Student: The target is a TfoX/Sxy family protein from a Chloroflexota bacterium. Its sequence is: MPSQKIKAKSEKPKRAMPAFTKAPEEMVSLFERAMKDFPMAEMRKMFGYPAAFVNGNMFTGLFQEEMFLRLSDEDRAAIRKEYGTPLFEPMPGRPMRGYVLVPKYVRNSPKLLHMWLMKGMEYCKSLPAKVKRGRKSS

The starting binder is a nanobody: EVQLVESGGGLVQPGGSLRLSCAASGYTFSELVMGWYRQAPGKGREFVAAIDTDGGTLYADSVKGRFTISRDNSKNTVYLQMNSLRAEDTAVYYCAATDAGDYTVIYWGQGTQVTVSS

Folding the sequences together gives this model.
């Protein structure tokens, strides 16, 4: 029996996606500056948050107060081993495979951030290009 | 596969109001982040408003205070109440959705035209 029925009899828990919070201006500025080094990336807004795509595949972006990054299995294991960073989990309990949060130490170092972003972009360039869906899909 | 159908667009005078609706099907609506984008002639598609699975909202600065996004999960519908409309709000408005647990793809509706003209 799923625990969802029990919720109706208790205090309303905050289990779903946390309420949107605007990404801090300094994070948006950091992201925009970093993306200047990636002119091949297509910048899009994912429900108000900036994100970057290559060949239709998302490789990085902001969500609330965090930056996320898509990496190969090898690079994802390496960054997690080095920094202990969690997988990207915009819906609590449903981590997105292939995506990690960029550690604060990395995003605060322009050279480290650039290196990891490059790894993510090159990985996503190696994936099959995604076909746009419907009119003017992104 | 999410299917999204917008309605409620039309011609309205400056200062007027419109309410857009978007009915969603083919997915568990309560797991969808819903939103609205718009595209004016000759411009790129821009974000307007979003509502998460718990009712949290986010607005583009250009519409904040004038537009209100809301959702009714019992009707699988998201709404955009647009007040104090201006000529620069003229655009095709697109309903958008993504799975909160698979935040990689935007599903799009077909769009509904909003024209603000005297």
């Amino acid at each position: 029996m799923p625990s969802q029925k029990i919720k109706a009899k208790s205090e309303k828990p905050k289990r779903a996606m946390p309420a949107f919070t605007k990404a801090p201006e300094e994070m948006v500025s950091l992201f925009e500056r970093a993306m200047k080094d990636f002119p091949m990336a297509e910048m899009r807004k994912m429900f108000g948050y900036p994100a970057a795509f290559v060949n239709g595949n998302m490789f990085t972006g902001l969500f609330q107060e965090e930056m996320f990054l898509r990496l190969s299995d090898e690079d994802r294991a390496a960054i997690r081993k080095e920094y202990g960073t969690p997988l990207f989990e915009p819906m609590p309990g449903r981590p997105m495979r292939g995506y990690v949060l960029v550690p604060k130490y990395v995003r605060n170092s322009p050279k480290l951030l650039h290196m990891w972003l490059m790894k993510g972009m090159e990985y996503c360039k190696s994936l099959p290009a995604k076909v746009k869906r419907g009119r003017k899909s992104s | 596969e999410v299917q999204l159908v917008e309605s409620g667009g039309g011609l309205v005078q400056p200062g007027g109001s419109l309410r857009l609706s978007c009915a969603a099907s083919g997915y568990t609506f309560s797991e969808l982040v819903m939103g609205w984008y718009r595209q004016a002639p000759g411009k790129g598609r821009e974000f307007v408003a979003a509502i998460d699975t718990d009712g949290g909202t986010l607005y583009a600065d250009s519409v904040k205070g004038r537009f209100t996004i809301s959702r009714d999960n019992s009707k699988n519908t998201v709404y955009l109440q647009m007040n104090s409309l201006r000529a620069e709000d003229t655009a095709v408005y697109y309903c958008a959705a993504t799975d909160a647990g698979d935040y990689t793809v935007i599903y799009w509706g077909q769009g509904t035209q909003v024209t603000v003209s005297s």

Where does it sit?

Tutor: It covers a largely hydrophobic patch of strands and loops, including target Phe20, Met46, Phe47 and Phe63, with Lys22 and Arg94 nearby. Numbering runs sequentially along each chain, without an antibody scheme. All structures and outcomes here are computed predictions, and none has been measured.

Student: The first step is Tyr103→Thr in the binder's CDR3. The tyrosine hydrogen-bonds to the target's Met46 backbone and lies against Met46, Phe63, Phe88 and Met96. What happens?

Tutor: It ranks far worse, with no reliable pose. Threonine is probably too short to span that hydrophobic surface. The starting design remains the incumbent, the best so far, on which each step builds.

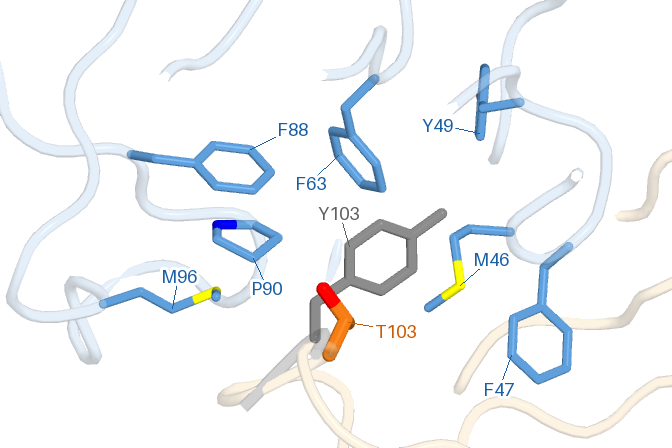
Tyr103→Thr on the earlier pose, with the old side chain gray, the new one orange, and target residues including Met46, Phe63 and Phe88 blue. The close-ups each come from a single predicted structure, whose polar contacts are dashed; some don't hold up in repeat predictions, and the text doesn't count them.

Student: What about Ala96→Pro in CDR3, where alanine touches target Phe47?

Tutor: That is expected to hurt badly. No dependable pose emerges; proline may distort the base of the loop.

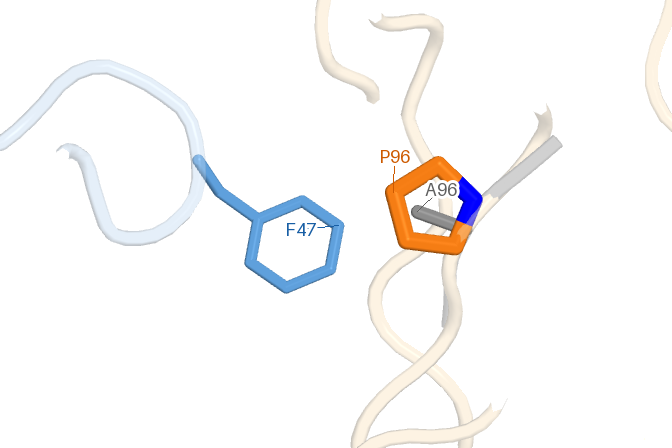
Ala96→Pro overlaid beside target Phe47.

Student: And Ala100→Asp? This CDR3 alanine rests on target Met91.

Tutor: It ranks about level, so the incumbent stays. In a different pose, the aspartate only grazes target Arg94 and Arg133, perhaps too loosely to profit from their opposite charge.

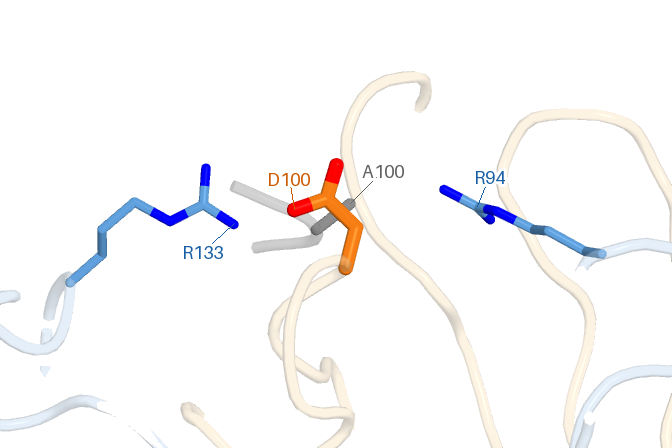
Ala100→Asp in the new pose, with target Arg94 and Arg133.

Student: In CDR2, Asp54→Glu comes with Leu58→Val. The aspartate brushes target Met17, and the leucine meets target Phe20, Lys22 and Tyr49.

Tutor: The pair ranks much worse and cannot be placed reliably. Valine may lack leucine's reach, but either change could be responsible.

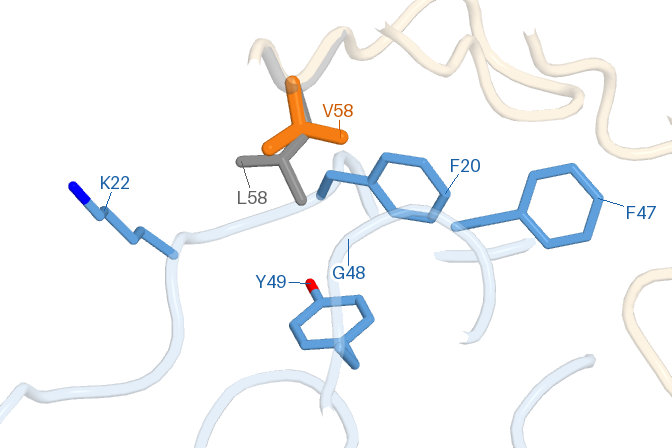
Leu58→Val overlaid near target Phe20, Lys22 and Tyr49.

Student: Next, Gly35→Tyr in CDR1 joins Asp52→Trp, Gly56→Tyr and Leu58→Arg in CDR2. The glycines skim target Phe47 and Phe20, respectively. Asp52 touches target Phe20 and hydrogen-bonds to its backbone, and Leu58 sits as before.

Tutor: Together they are expected to hurt greatly, leaving no trustworthy pose. Four larger side chains could crowd the interface.

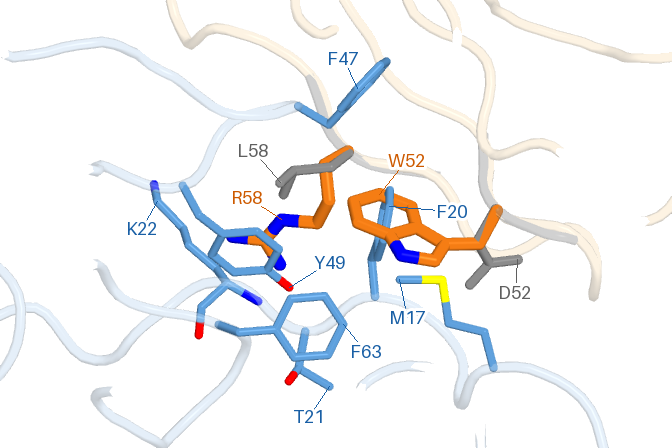
Leu58→Arg and Asp52→Trp overlaid near target Phe20, Lys22 and Tyr49.

Student: How does Ala50→Asn fare? That CDR2 alanine sits against target Phe20 and Phe47.

Tutor: It ranks far worse. The placement is uncertain, but an amide may be too large to bury beside those rings.

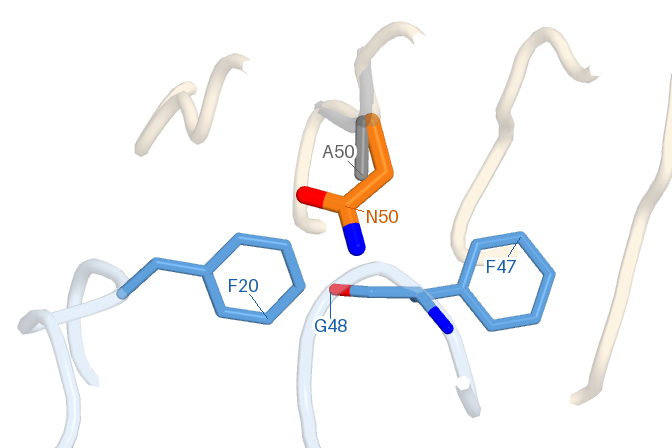
Ala50→Asn overlaid near target Phe20, Phe47 and Gly48.

Student: What of Tyr107→Ile in CDR3, where tyrosine lightly touches target Arg133?

Tutor: It is expected to hurt severely, and no convincing pose results. That faint contact doesn't explain the drop.

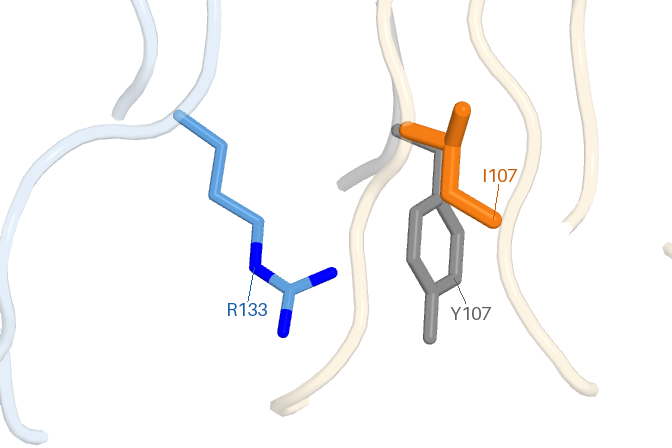
Tyr107→Ile overlaid beside target Arg133.

Student: Suppose Asp52→Tyr alone replaces the aspartate that contacts target Phe20 and bonds to its backbone.

Tutor: The design ranks much worse, without a settled pose. A bulky ring probably cannot reproduce that close polar contact.

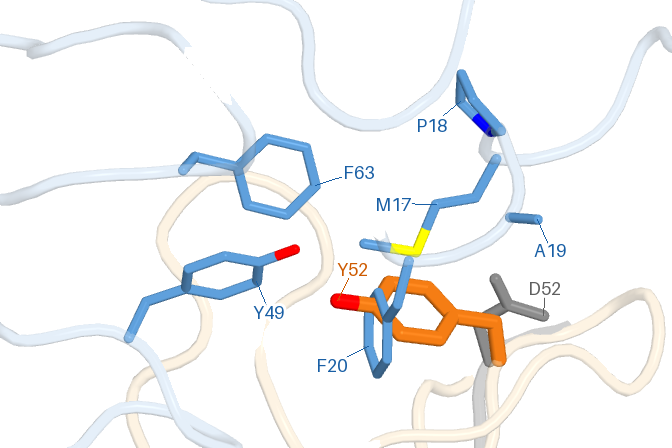
Asp52→Tyr overlaid near target Pro18, Ala19 and Phe20.

Student: And Gly35→Tyr with Thr53→Lys in CDR2? The glycine just reaches target Phe47, and the threonine grazes target Met17.

Tutor: This ranks far worse, with no reliable placement. Both designs carrying binder Tyr35 suffer, hinting at limited room, though neither isolates it.

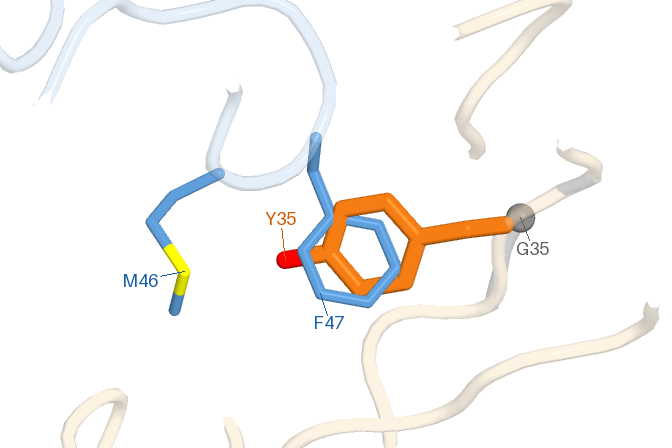
Gly35→Tyr overlaid near target Met46 and Phe47.

Student: Now take Asp54→Ser, Gly56→Tyr, Tyr103→Phe and Ile106→Asp. The first two positions brush target Met17 and Phe20, respectively. Tyr103 has its backbone bond and hydrophobic contacts, and Ile106 in CDR3 lies on target Met46 and Phe47.

Tutor: The set is expected to hurt a great deal, and its pose is unresolved. Losing the tyrosine hydroxyl or putting charge against hydrophobic residues could each contribute.

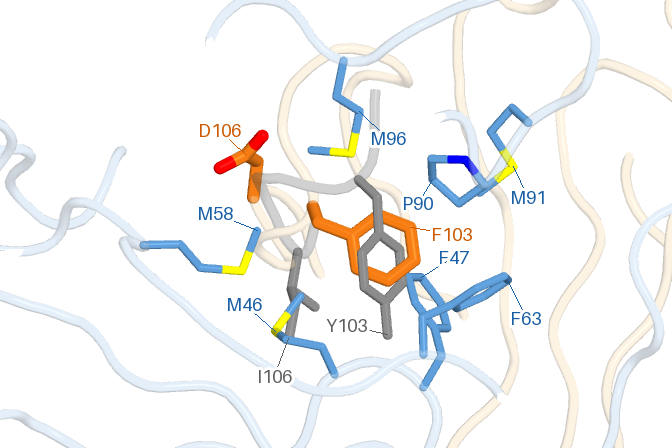
Tyr103→Phe and Ile106→Asp with target Met46, Phe47 and Phe63.

Student: What does Asp54→Ser do alone, where aspartate grazes target Met17?

Tutor: It ranks far better and becomes the incumbent. Serine hydrogen-bonds to the Met17 backbone, the pose shifts, and binder Trp108 meets target Arg133. A small, neutral hydroxyl probably approaches that backbone more easily than a carboxylate. The previous step's other changes evidently masked the benefit.

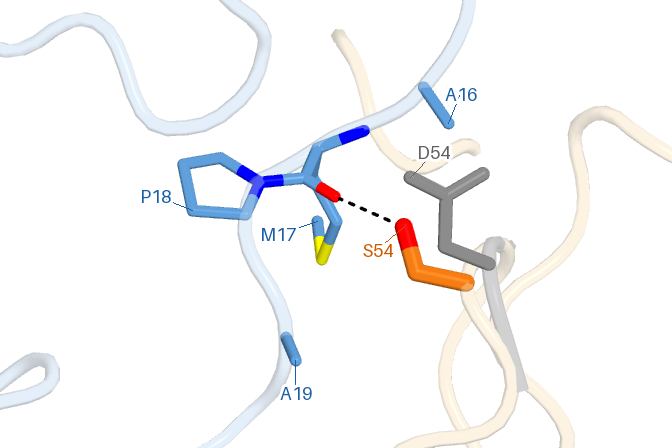
Asp54→Ser beside target Ala16, Met17, Pro18 and Ala19.

Student: Onto that go Val33→Phe in CDR1, Ala50→Ser, Ala100→Pro and Ile106→Leu. Val33 now touches target Met17, Phe20 and Phe47, and Ala50 those two rings. Ala100 meets target Met17, and Ile106 target Met46 and Phe47.

Tutor: They are expected to help, and all four carry forward. Phe33 trades target Met17 for Phe63, Ser50 adds a hydrogen bond to the target's Phe47 backbone, Pro100 rests on target Met91, and Leu106 keeps isoleucine's partners. The pose shifts, losing the Ser54 bond and Trp108 contact and bringing binder Lys64 near the like-charged target Lys22. Aromatic packing and the new bond may outweigh those costs, though no single change can take credit.

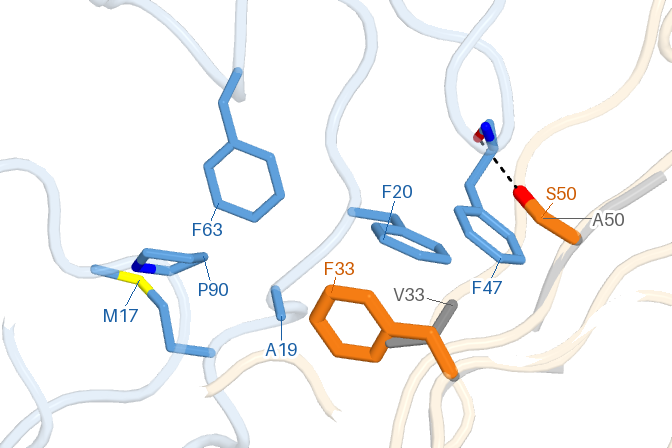
Val33→Phe and Ala50→Ser with target Phe20, Phe47 and Phe63.

Student: Then come Tyr27→Arg, Phe33→Leu, Ser50→Leu and Val105→Thr. Phe33 and Ser50 sit as just described, Tyr27 in CDR1 has no consistent partner, and Val105 in CDR3 skims target Arg135.

Tutor: That ranks much worse. In a shifted pose, Leu33 misses target Phe63, binder positions 50 and 52 lose their bonds to target Phe47 and Phe20, and Arg27 approaches target Arg94. Lost bonds and charge repulsion plausibly outweigh new contacts such as Thr105 with target Arg133.

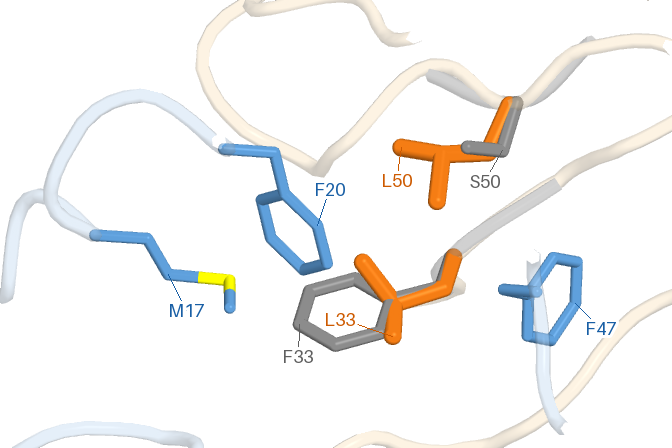
Phe33→Leu and Ser50→Leu in the new pose, with target Met17, Phe20 and Phe47.

Student: How about Phe33→Pro with Tyr107→Arg? Phe33 contacts target Phe20, Phe47 and Phe63, while Tyr107 now has no regular partner.

Tutor: These are expected to hurt heavily, and no credible pose appears. Losing the ring at 33 may matter, but replacing Tyr107 was costly by itself earlier.

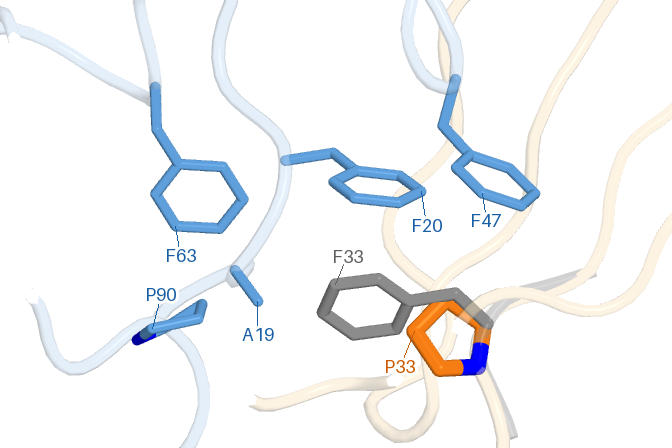
Phe33→Pro overlaid near target Phe20, Phe47 and Phe63.

Student: And Phe33→Tyr, among those same rings, with Thr104→Asp? The CDR3 threonine touches target Met58 and Tyr99.

Tutor: The pair ranks better, giving a new incumbent. Tyr33 keeps target Phe20 and Phe63 and hydrogen-bonds to the Pro90 backbone. Asp104 lies against target Met96 and Tyr99, hydrogen-bonding to the latter. These bonds may jointly explain the gain, although binder Asp61 loses its salt bridge to target Lys22.

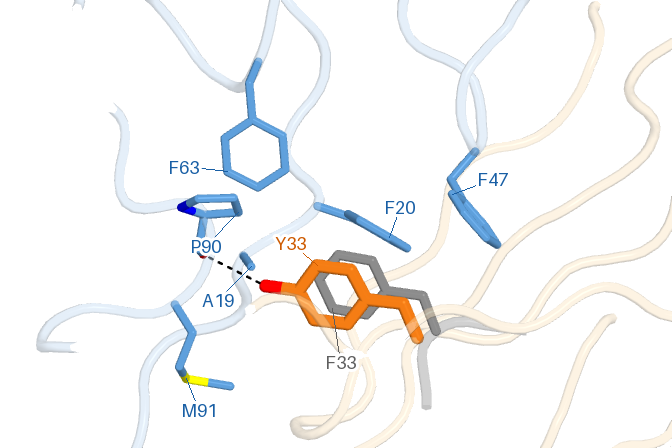
Phe33→Tyr with target Phe20, Phe63 and Pro90.

Student: Consider Tyr33→Val, Asp99→Val, Gly101→Pro and Tyr103→Thr. Both tyrosines supply backbone bonds and hydrophobic contacts. In CDR3, Asp99 forms a salt bridge with target Arg94, and Gly101 brushes target Arg94 and Met96.

Tutor: It ranks far worse, so the incumbent stands. The pose shifts, and the salt bridge and both tyrosine bonds disappear. Pro101 gains contact with target Pro90 and Met96, apparently too little to compensate.

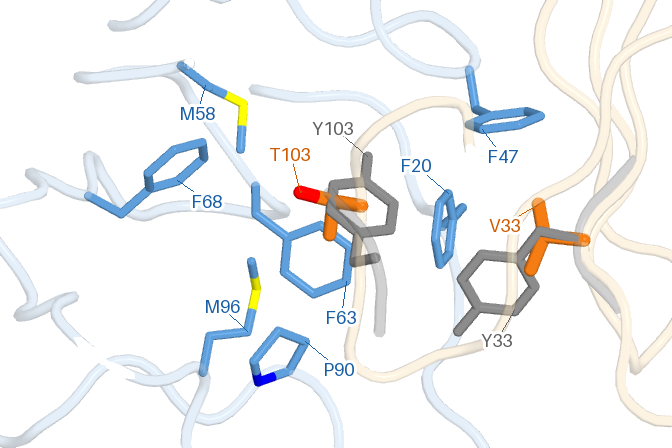
Tyr103→Thr and Tyr33→Val in the new pose, with target Phe20, Phe47, Phe63 and Pro90.

Student: Which design is best overall?

Tutor: The one carrying Val33→Tyr, Ala50→Ser, Asp54→Ser, Ala100→Pro, Thr104→Asp and Ile106→Leu. It ranks far better than the start, with a confidently predicted interface: EVQLVESGGGLVQPGGSLRLSCAASGYTFSELYMGWYRQAPGKGREFVASIDTSGGTLYADSVKGRFTISRDNSKNTVYLQMNSLRAEDTAVYYCAATDPGDYDVLYWGQGTQVTVSS

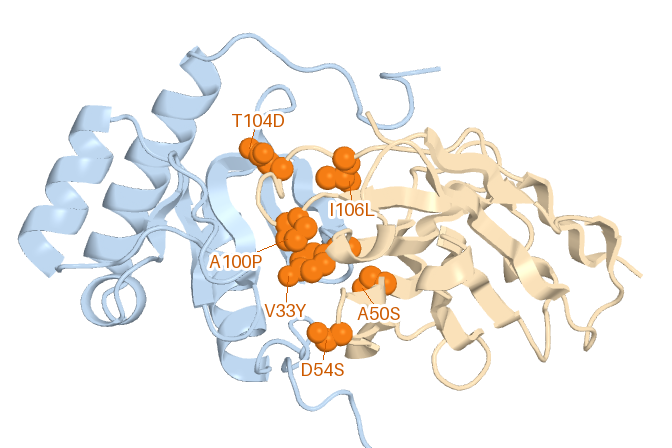
The final complex, with the target pale blue, the binder pale orange and side chains differing from the start as orange spheres.

Student: So what does this target want from a binder?

Tutor: The predictions favor covering its hydrophobic patch while hydrogen-bonding to the backbone nearby. Binder Tyr33 and Tyr103 do both. Leu58, Leu106 and the binder's own framework Phe47 add hydrophobic packing, and its Tyr37 bonds to the backbone of target Lys45 and Phe47.

They also favor a small residue at binder position 50, serine at 54, and aspartates at 52 for the target's Ala19 and Phe20 backbone, at 99 for its Arg94, and at 104 for its Tyr99. Of the gains, only Ser54 is isolated, and its bond does not persist.

They argue against shrinking binder Tyr103, adding bulk at 50, 52 or possibly 35, and placing proline at 96 or isoleucine at 107.